# Side-chain swaps in a nanobody against a PadR family regulator

The target was a PadR family transcriptional regulator from Pseudonocardia.

Target sequence: MMRSYVQAHLDLLLLAAIRAEPGDGAAVIRHLRERSGGKFAPSSQRVYAALHHLERNRLVERYPEPRRYTLTNSGRRSLEMKRKELDSFVAGVHAVLGQGGAKARPTRAPAASPGSRSPRRG

Starting nanobody, numbered sequentially along the chain: EVQLVESGGGLVQPGGSLRLSCAASDYTFSISNEGWYRQAPGKGREFVAAITRSGGTAYADSVKGRFTISRDNSKNTVYLQMNSLRAEDTAVYYCAATLIGSPDPDYWGQGTQVTVSS

All structures and effects described here were computed rather than measured, with each outcome resting on a score given to the predicted interface.

1. The first mutant changed Ser54 to Arg in CDR2 of the starting nanobody, which served as the reference until a mutant improved on it. The swap was predicted to weaken binding and was dropped. Serine had hydrogen-bonded to target Glu61 through both backbone and side chain, whereas arginine only lay against Glu61 and Thr72. Nanobody Asn33, Thr52 and Arg53 also lost contacts, suggesting that the long side chain disturbed the surrounding fit.

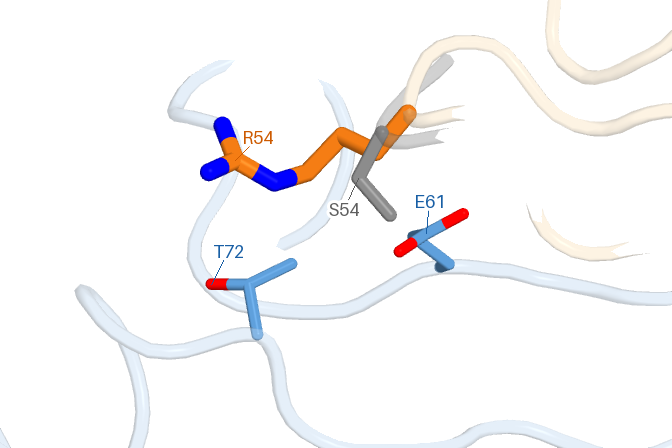
Ser54 to Arg beside target Glu61 and Thr72, with the old side chain in gray, the new one in orange and target residues in blue. In every panel, a dashed line is a polar contact in that particular model; the description keeps to bonds found in a majority of the models.

2. Swapping Ile100 to Met in CDR3 gave a mutant inferior by the score, so the reference stood. Isoleucine had rested against His52, Glu55 and Arg56 on a target helix. Methionine kept Glu55 and Arg56 but left His52, and the backbone bond from nanobody Ser54 to target Glu61 disappeared. A flexible, unbranched chain may have matched this surface less well.

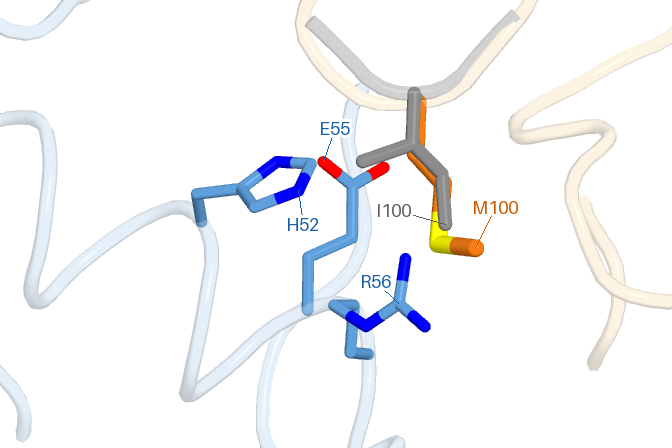
Ile100 to Met with target His52, Glu55 and Arg56, the old binder superimposed on the new pose.

3. Gly101 to Leu, also in CDR3, was predicted to be very harmful and was discarded. Glycine had only grazed target His52 and Arg62. The leucine mutant could not be placed on the target with confidence, so no reliable contacts were available to explain the loss.

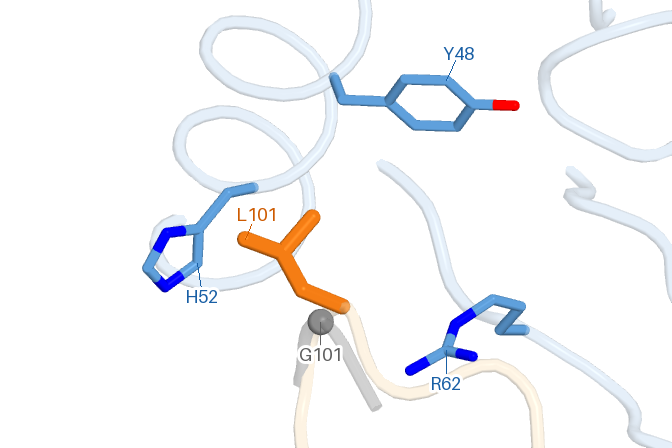
Gly101 to Leu, shown with target Tyr48, His52 and Arg62.

4. In CDR1, Ser30 to Asp was predicted to strengthen binding, and this mutant became the reference. Serine had made no consistent contact, while aspartate met target Arg56 and formed a salt bridge with it. The new charge pair apparently outweighed the loss of the contact between nanobody Arg53 and target Arg58, and of the backbone bond from nanobody Ser54 to target Glu61.

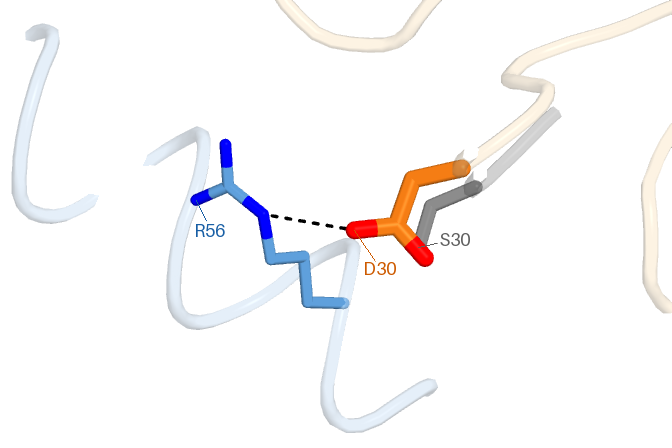
Ser30 to Asp, shown with target Arg56.

5. With Asp30 in place, Ile100 to Leu was inferior by the score and was not kept. Leucine stayed against target Glu55 and Arg56 but lost His52, as methionine had. Since leucine and isoleucine are equal in size and similarly hydrophobic, the result pointed to shape, and perhaps to the value of a branch close to the backbone.

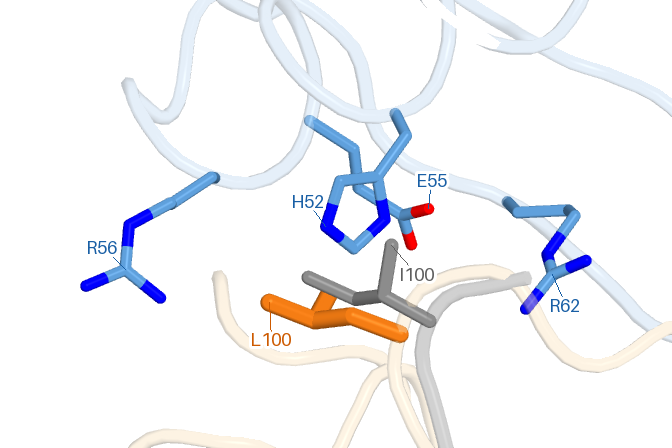
Ile100 to Leu among target His52, Glu55, Arg56 and Arg62.

6. Ala58 to Ser in CDR2 was predicted to be harmless, though it offered no clear gain and the reference kept alanine. Both side chains sat against Tyr63 on a target strand. The added hydroxyl made no new hydrogen bond to the target, so serine seemed to act simply as another small residue.

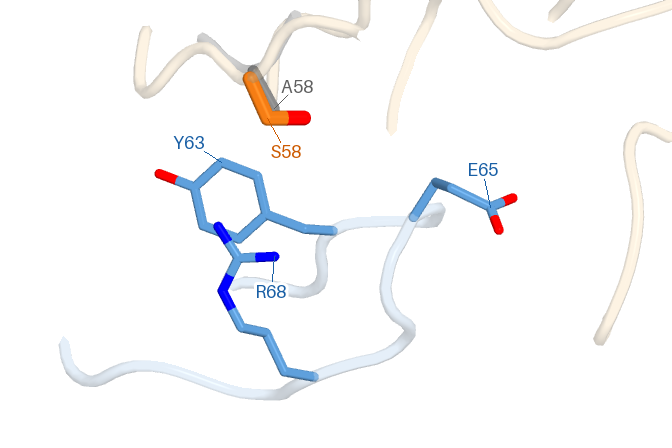
Ala58 to Ser, shown with target Tyr63, Glu65 and Arg68.

7. The mutant carrying Ser54 to Ile was superior by the score and became the reference, with Asp30 retained. Isoleucine gave up the hydrogen bond to target Glu61 and instead nestled against Arg58, Glu61 and Thr72. Neighbouring nanobody Arg53 gained contact with target Glu55 and Arg56, including a bond to the Arg56 backbone, although nanobody Asn33 lost its bond to the backbone of target Arg62. Even charged and polar residues offer nonpolar carbon surfaces, and compact isoleucine probably fitted these better than arginine had.

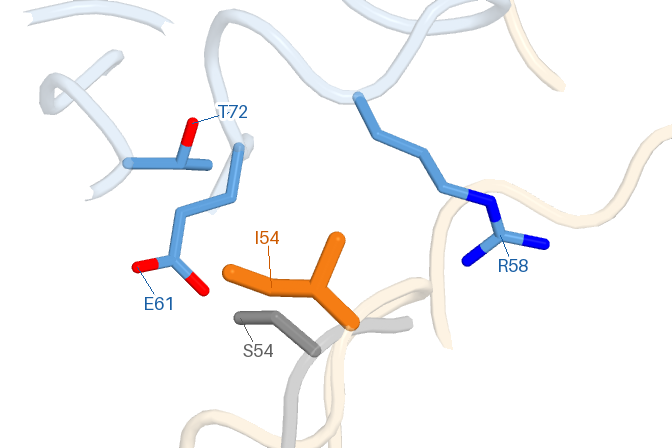
Ser54 to Ile among target Arg58, Glu61 and Thr72.

8. Ala58 to Ser, repeated on the reference containing Ile54, left predicted binding about the same and was not adopted. Serine again preserved the contact that alanine made with target Tyr63. The change elsewhere in CDR2 had evidently created no new role for a hydroxyl here.

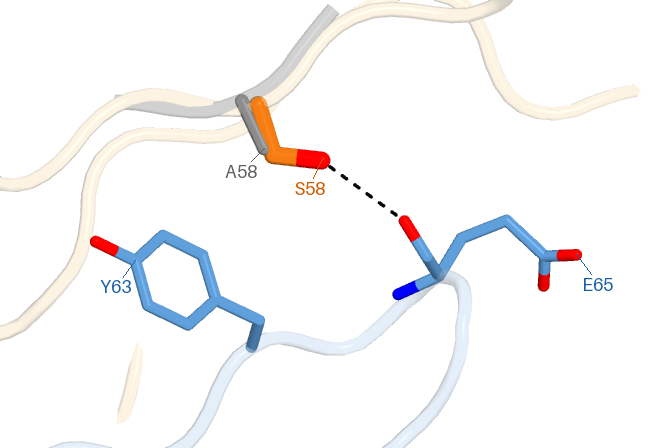
Ala58 to Ser beside target Tyr63 and Glu65.

9. Ile100 to Leu was also repeated on this reference, where it was predicted to weaken binding and was set aside. Contact with target His52 was again lost while Glu55 and Arg56 remained engaged. The same result in a different background supported the inference that the position of the branch mattered.

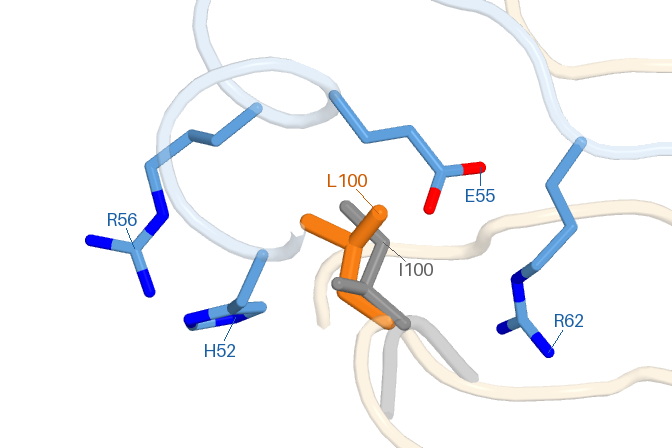
Ile100 to Leu in the Ile54 background, with target His52, Glu55, Arg56 and Arg62.

10. Changing Ile100 to Lys produced a mutant far inferior by the score, and isoleucine stayed. The prediction yielded no trustworthy arrangement of the complex. Lysine would have brought a flexible, positively charged chain to the site that isoleucine occupied against target His52, Glu55 and Arg56. Poor fit and repulsion from Arg56 were plausible causes, but neither could be confirmed from contacts.

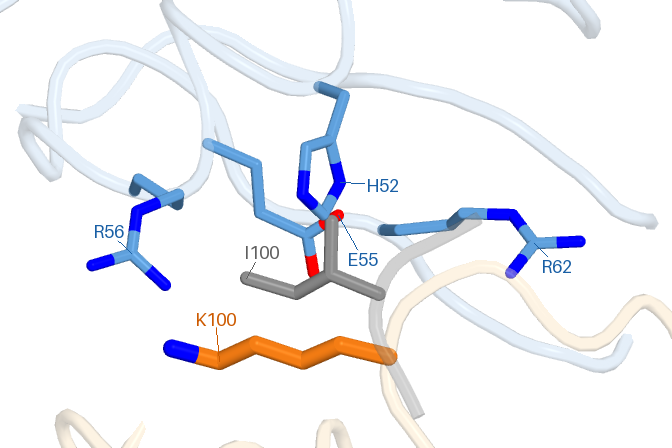
Ile100 to Lys, shown with target His52, Glu55, Arg56 and Arg62.

11. Further along CDR3, Asp104 to Pro was predicted to weaken binding greatly and was rejected. Aspartate had formed a salt bridge with Arg67 in a target loop, and the mutant had no dependable binding orientation. Proline both removes the negative charge and restricts the backbone, so the loss could have reflected the missing bridge, a reshaped CDR3, or both.

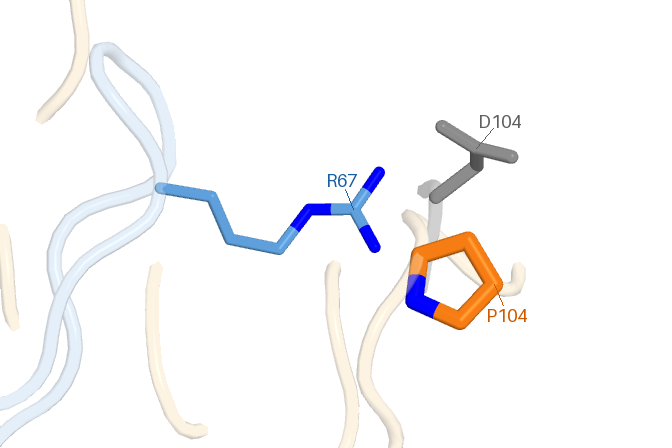
Asp104 to Pro, shown with target Arg67.

12. Thr57 to Ile in CDR2 was neutral by the score, leaving the reference unchanged. Either residue made only glancing contact with target Tyr63, and the loss of a backbone hydrogen bond from nanobody Arg53 to target Arg58 carried no evident cost. Position 57 appeared too peripheral for added hydrophobic surface to help.

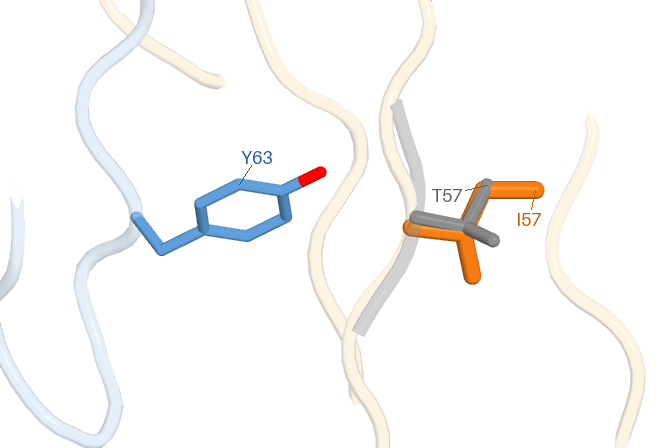
Thr57 to Ile beside target Tyr63.

13. Ile100 to Met, now combined with Asp30 and Ile54, was predicted to be very harmful and was not carried forward. This time methionine retained contact with target His52, Glu55 and Arg56. Nanobody Arg53, however, lost its close fit against Glu55 and Arg56 and its bond to the Glu55 backbone, and new bonds from nanobody Asn33 and Pro103 to target Arg62 did not compensate. Reaching His52 was therefore insufficient, and isoleucine may also have let Arg53 settle on the same helix.

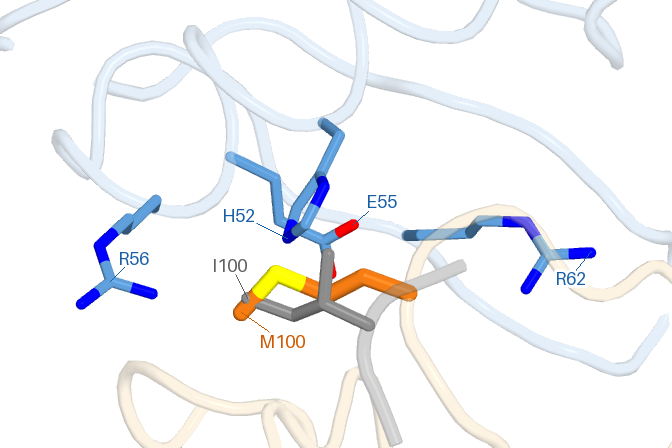
Ile100 to Met in the Asp30 and Ile54 background, with target His52, Glu55, Arg56 and Arg62.

14. The swap of Gly101 to His was predicted to be harmless but did not displace the reference. Where glycine had brushed target His52 and Arg62, histidine brushed only His52, and nanobody Ile100 gained a backbone hydrogen bond to Arg62. The position could thus accommodate a large side chain, making bulk alone an unlikely explanation for the leucine result.

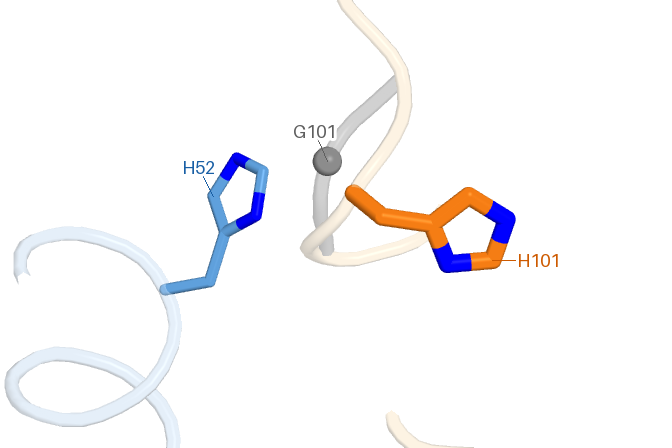
Gly101 to His beside target His52.

15. Arg53 to Tyr in CDR2 weakened predicted binding, so arginine was retained. It had lain along target Glu55 and Arg56 and hydrogen-bonded to their backbones, while its own backbone bonded to target Arg58. Tyrosine merely leaned on Arg58. Although the swap removed a positive charge close to that arginine, the lost hydrogen bonds and helix contacts probably mattered more than any relief from repulsion.

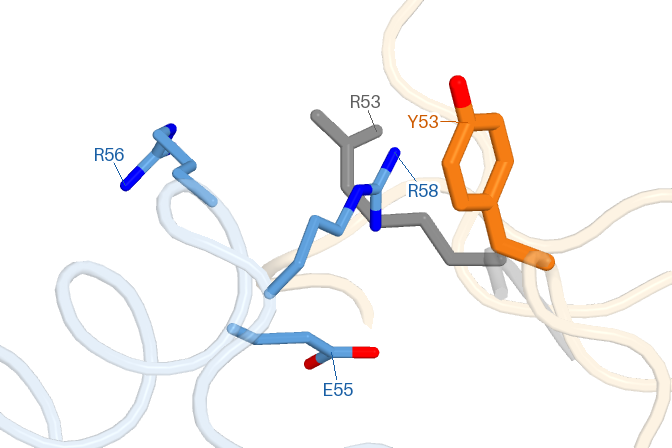
Arg53 to Tyr among target Glu55, Arg56 and Arg58.

16. Ala58 to Lys was far inferior to the reference by the score and was abandoned. Alanine had sat against target Tyr63, but the placement of the lysine mutant was too uncertain to interpret. Given that serine was tolerated, the site may have lacked room for a long chain or been unsuited to a positive charge.

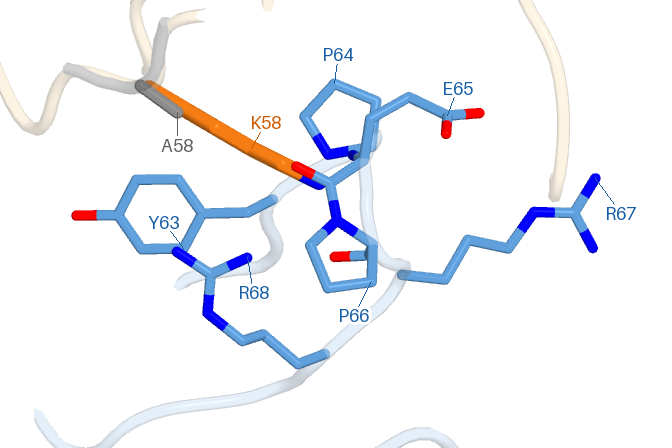
Ala58 to Lys, with the mutant superimposed on the earlier design's pose, beside target Tyr63, Pro64, Glu65, Pro66, Arg67 and Arg68.

17. Thr52 to Gly in CDR2 was predicted to be harmful, and the reference stood. Threonine had hydrogen-bonded to target Glu61 and rested against Tyr63, whereas glycine scarcely reached either. The backbones of nanobody Arg53, Ile54 and Gly55 gained bonds to Glu61, while Arg53 lost its backbone bond to target Arg58. These adjustments seemingly could not replace a side chain that served both a polar and an aromatic partner, and glycine may also have loosened the loop.

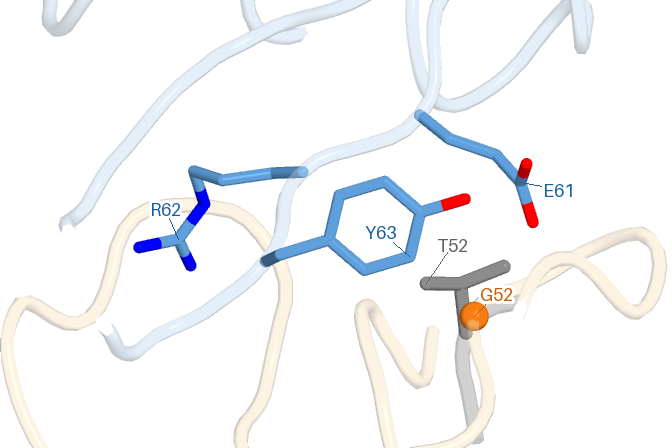
Thr52 to Gly, shown with target Glu61, Arg62 and Tyr63.

18. Gly101 to Glu was predicted to be helpful, and the mutant became the reference. In place of glycine's faint contacts, glutamate lay against target His52 and formed a salt bridge with Arg56. Nanobody Ile100 also gained a backbone bond to target Arg62, but that bond had appeared with histidine at position 101 without benefit. The charge pair and the closer contact with His52 were therefore the likelier sources of the gain.

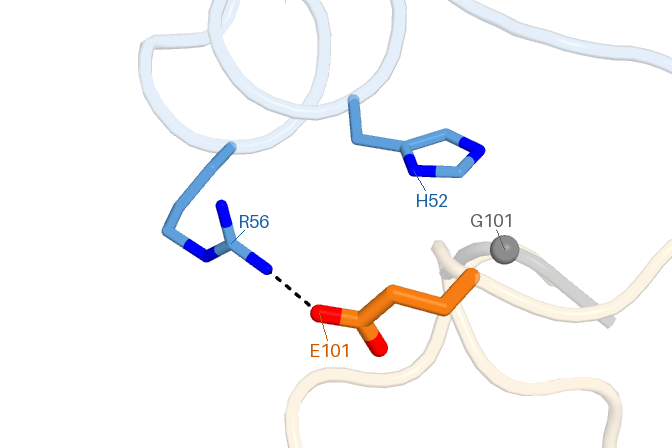
Gly101 to Glu beside target His52 and Arg56.

The best design overall combined Ser30 to Asp, Ser54 to Ile and Gly101 to Glu. It was far superior to the starting nanobody by the score, and its interface was predicted with confidence.

Final nanobody: EVQLVESGGGLVQPGGSLRLSCAASDYTFDISNEGWYRQAPGKGREFVAAITRIGGTAYADSVKGRFTISRDNSKNTVYLQMNSLRAEDTAVYYCAATLIESPDPDYWGQGTQVTVSS

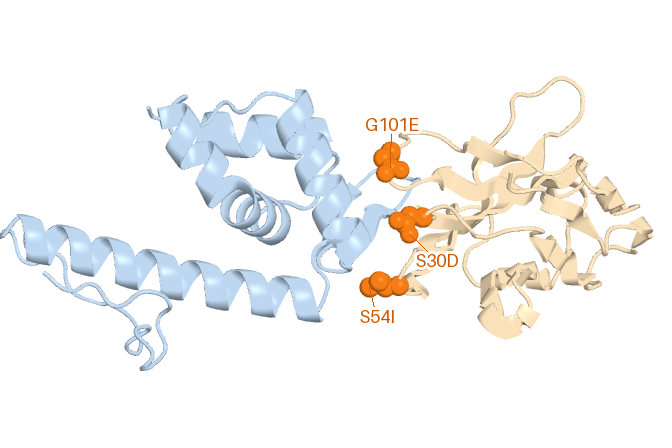
The whole final complex, with the target in pale blue, the nanobody in pale orange and the side chains that differ from the start as orange spheres.

Taken together, the predictions favored a binder that offered acidic side chains to the target's arginines, with Asp30 and Glu101 pairing with Arg56, and Asp104 with Arg67. They also favored isoleucine at position 54, against target Arg58, Glu61 and Thr72, and at position 100, against the helix bearing His52, Glu55 and Arg56. Arginine was preferred at position 53, where it bonded to that helix's backbone, and threonine at position 52, where it engaged target Glu61 and Tyr63. A small residue, alanine or serine, suited position 58. Nanobody Asn33, Phe47 and Ala50 met target Pro64, and nanobody Ser32, Leu99 and Ser102 bonded to target Arg62, although no swap tested these positions.

The predictions disfavored arginine at position 54, lysine at 58 or 100, and leucine at 101, along with glycine at 52, tyrosine at 53 and proline at 104. Even the conservative swaps of Ile100 to Leu or Met weakened predicted binding, suggesting that this part of the target called for a particular side-chain shape as well as hydrophobic character.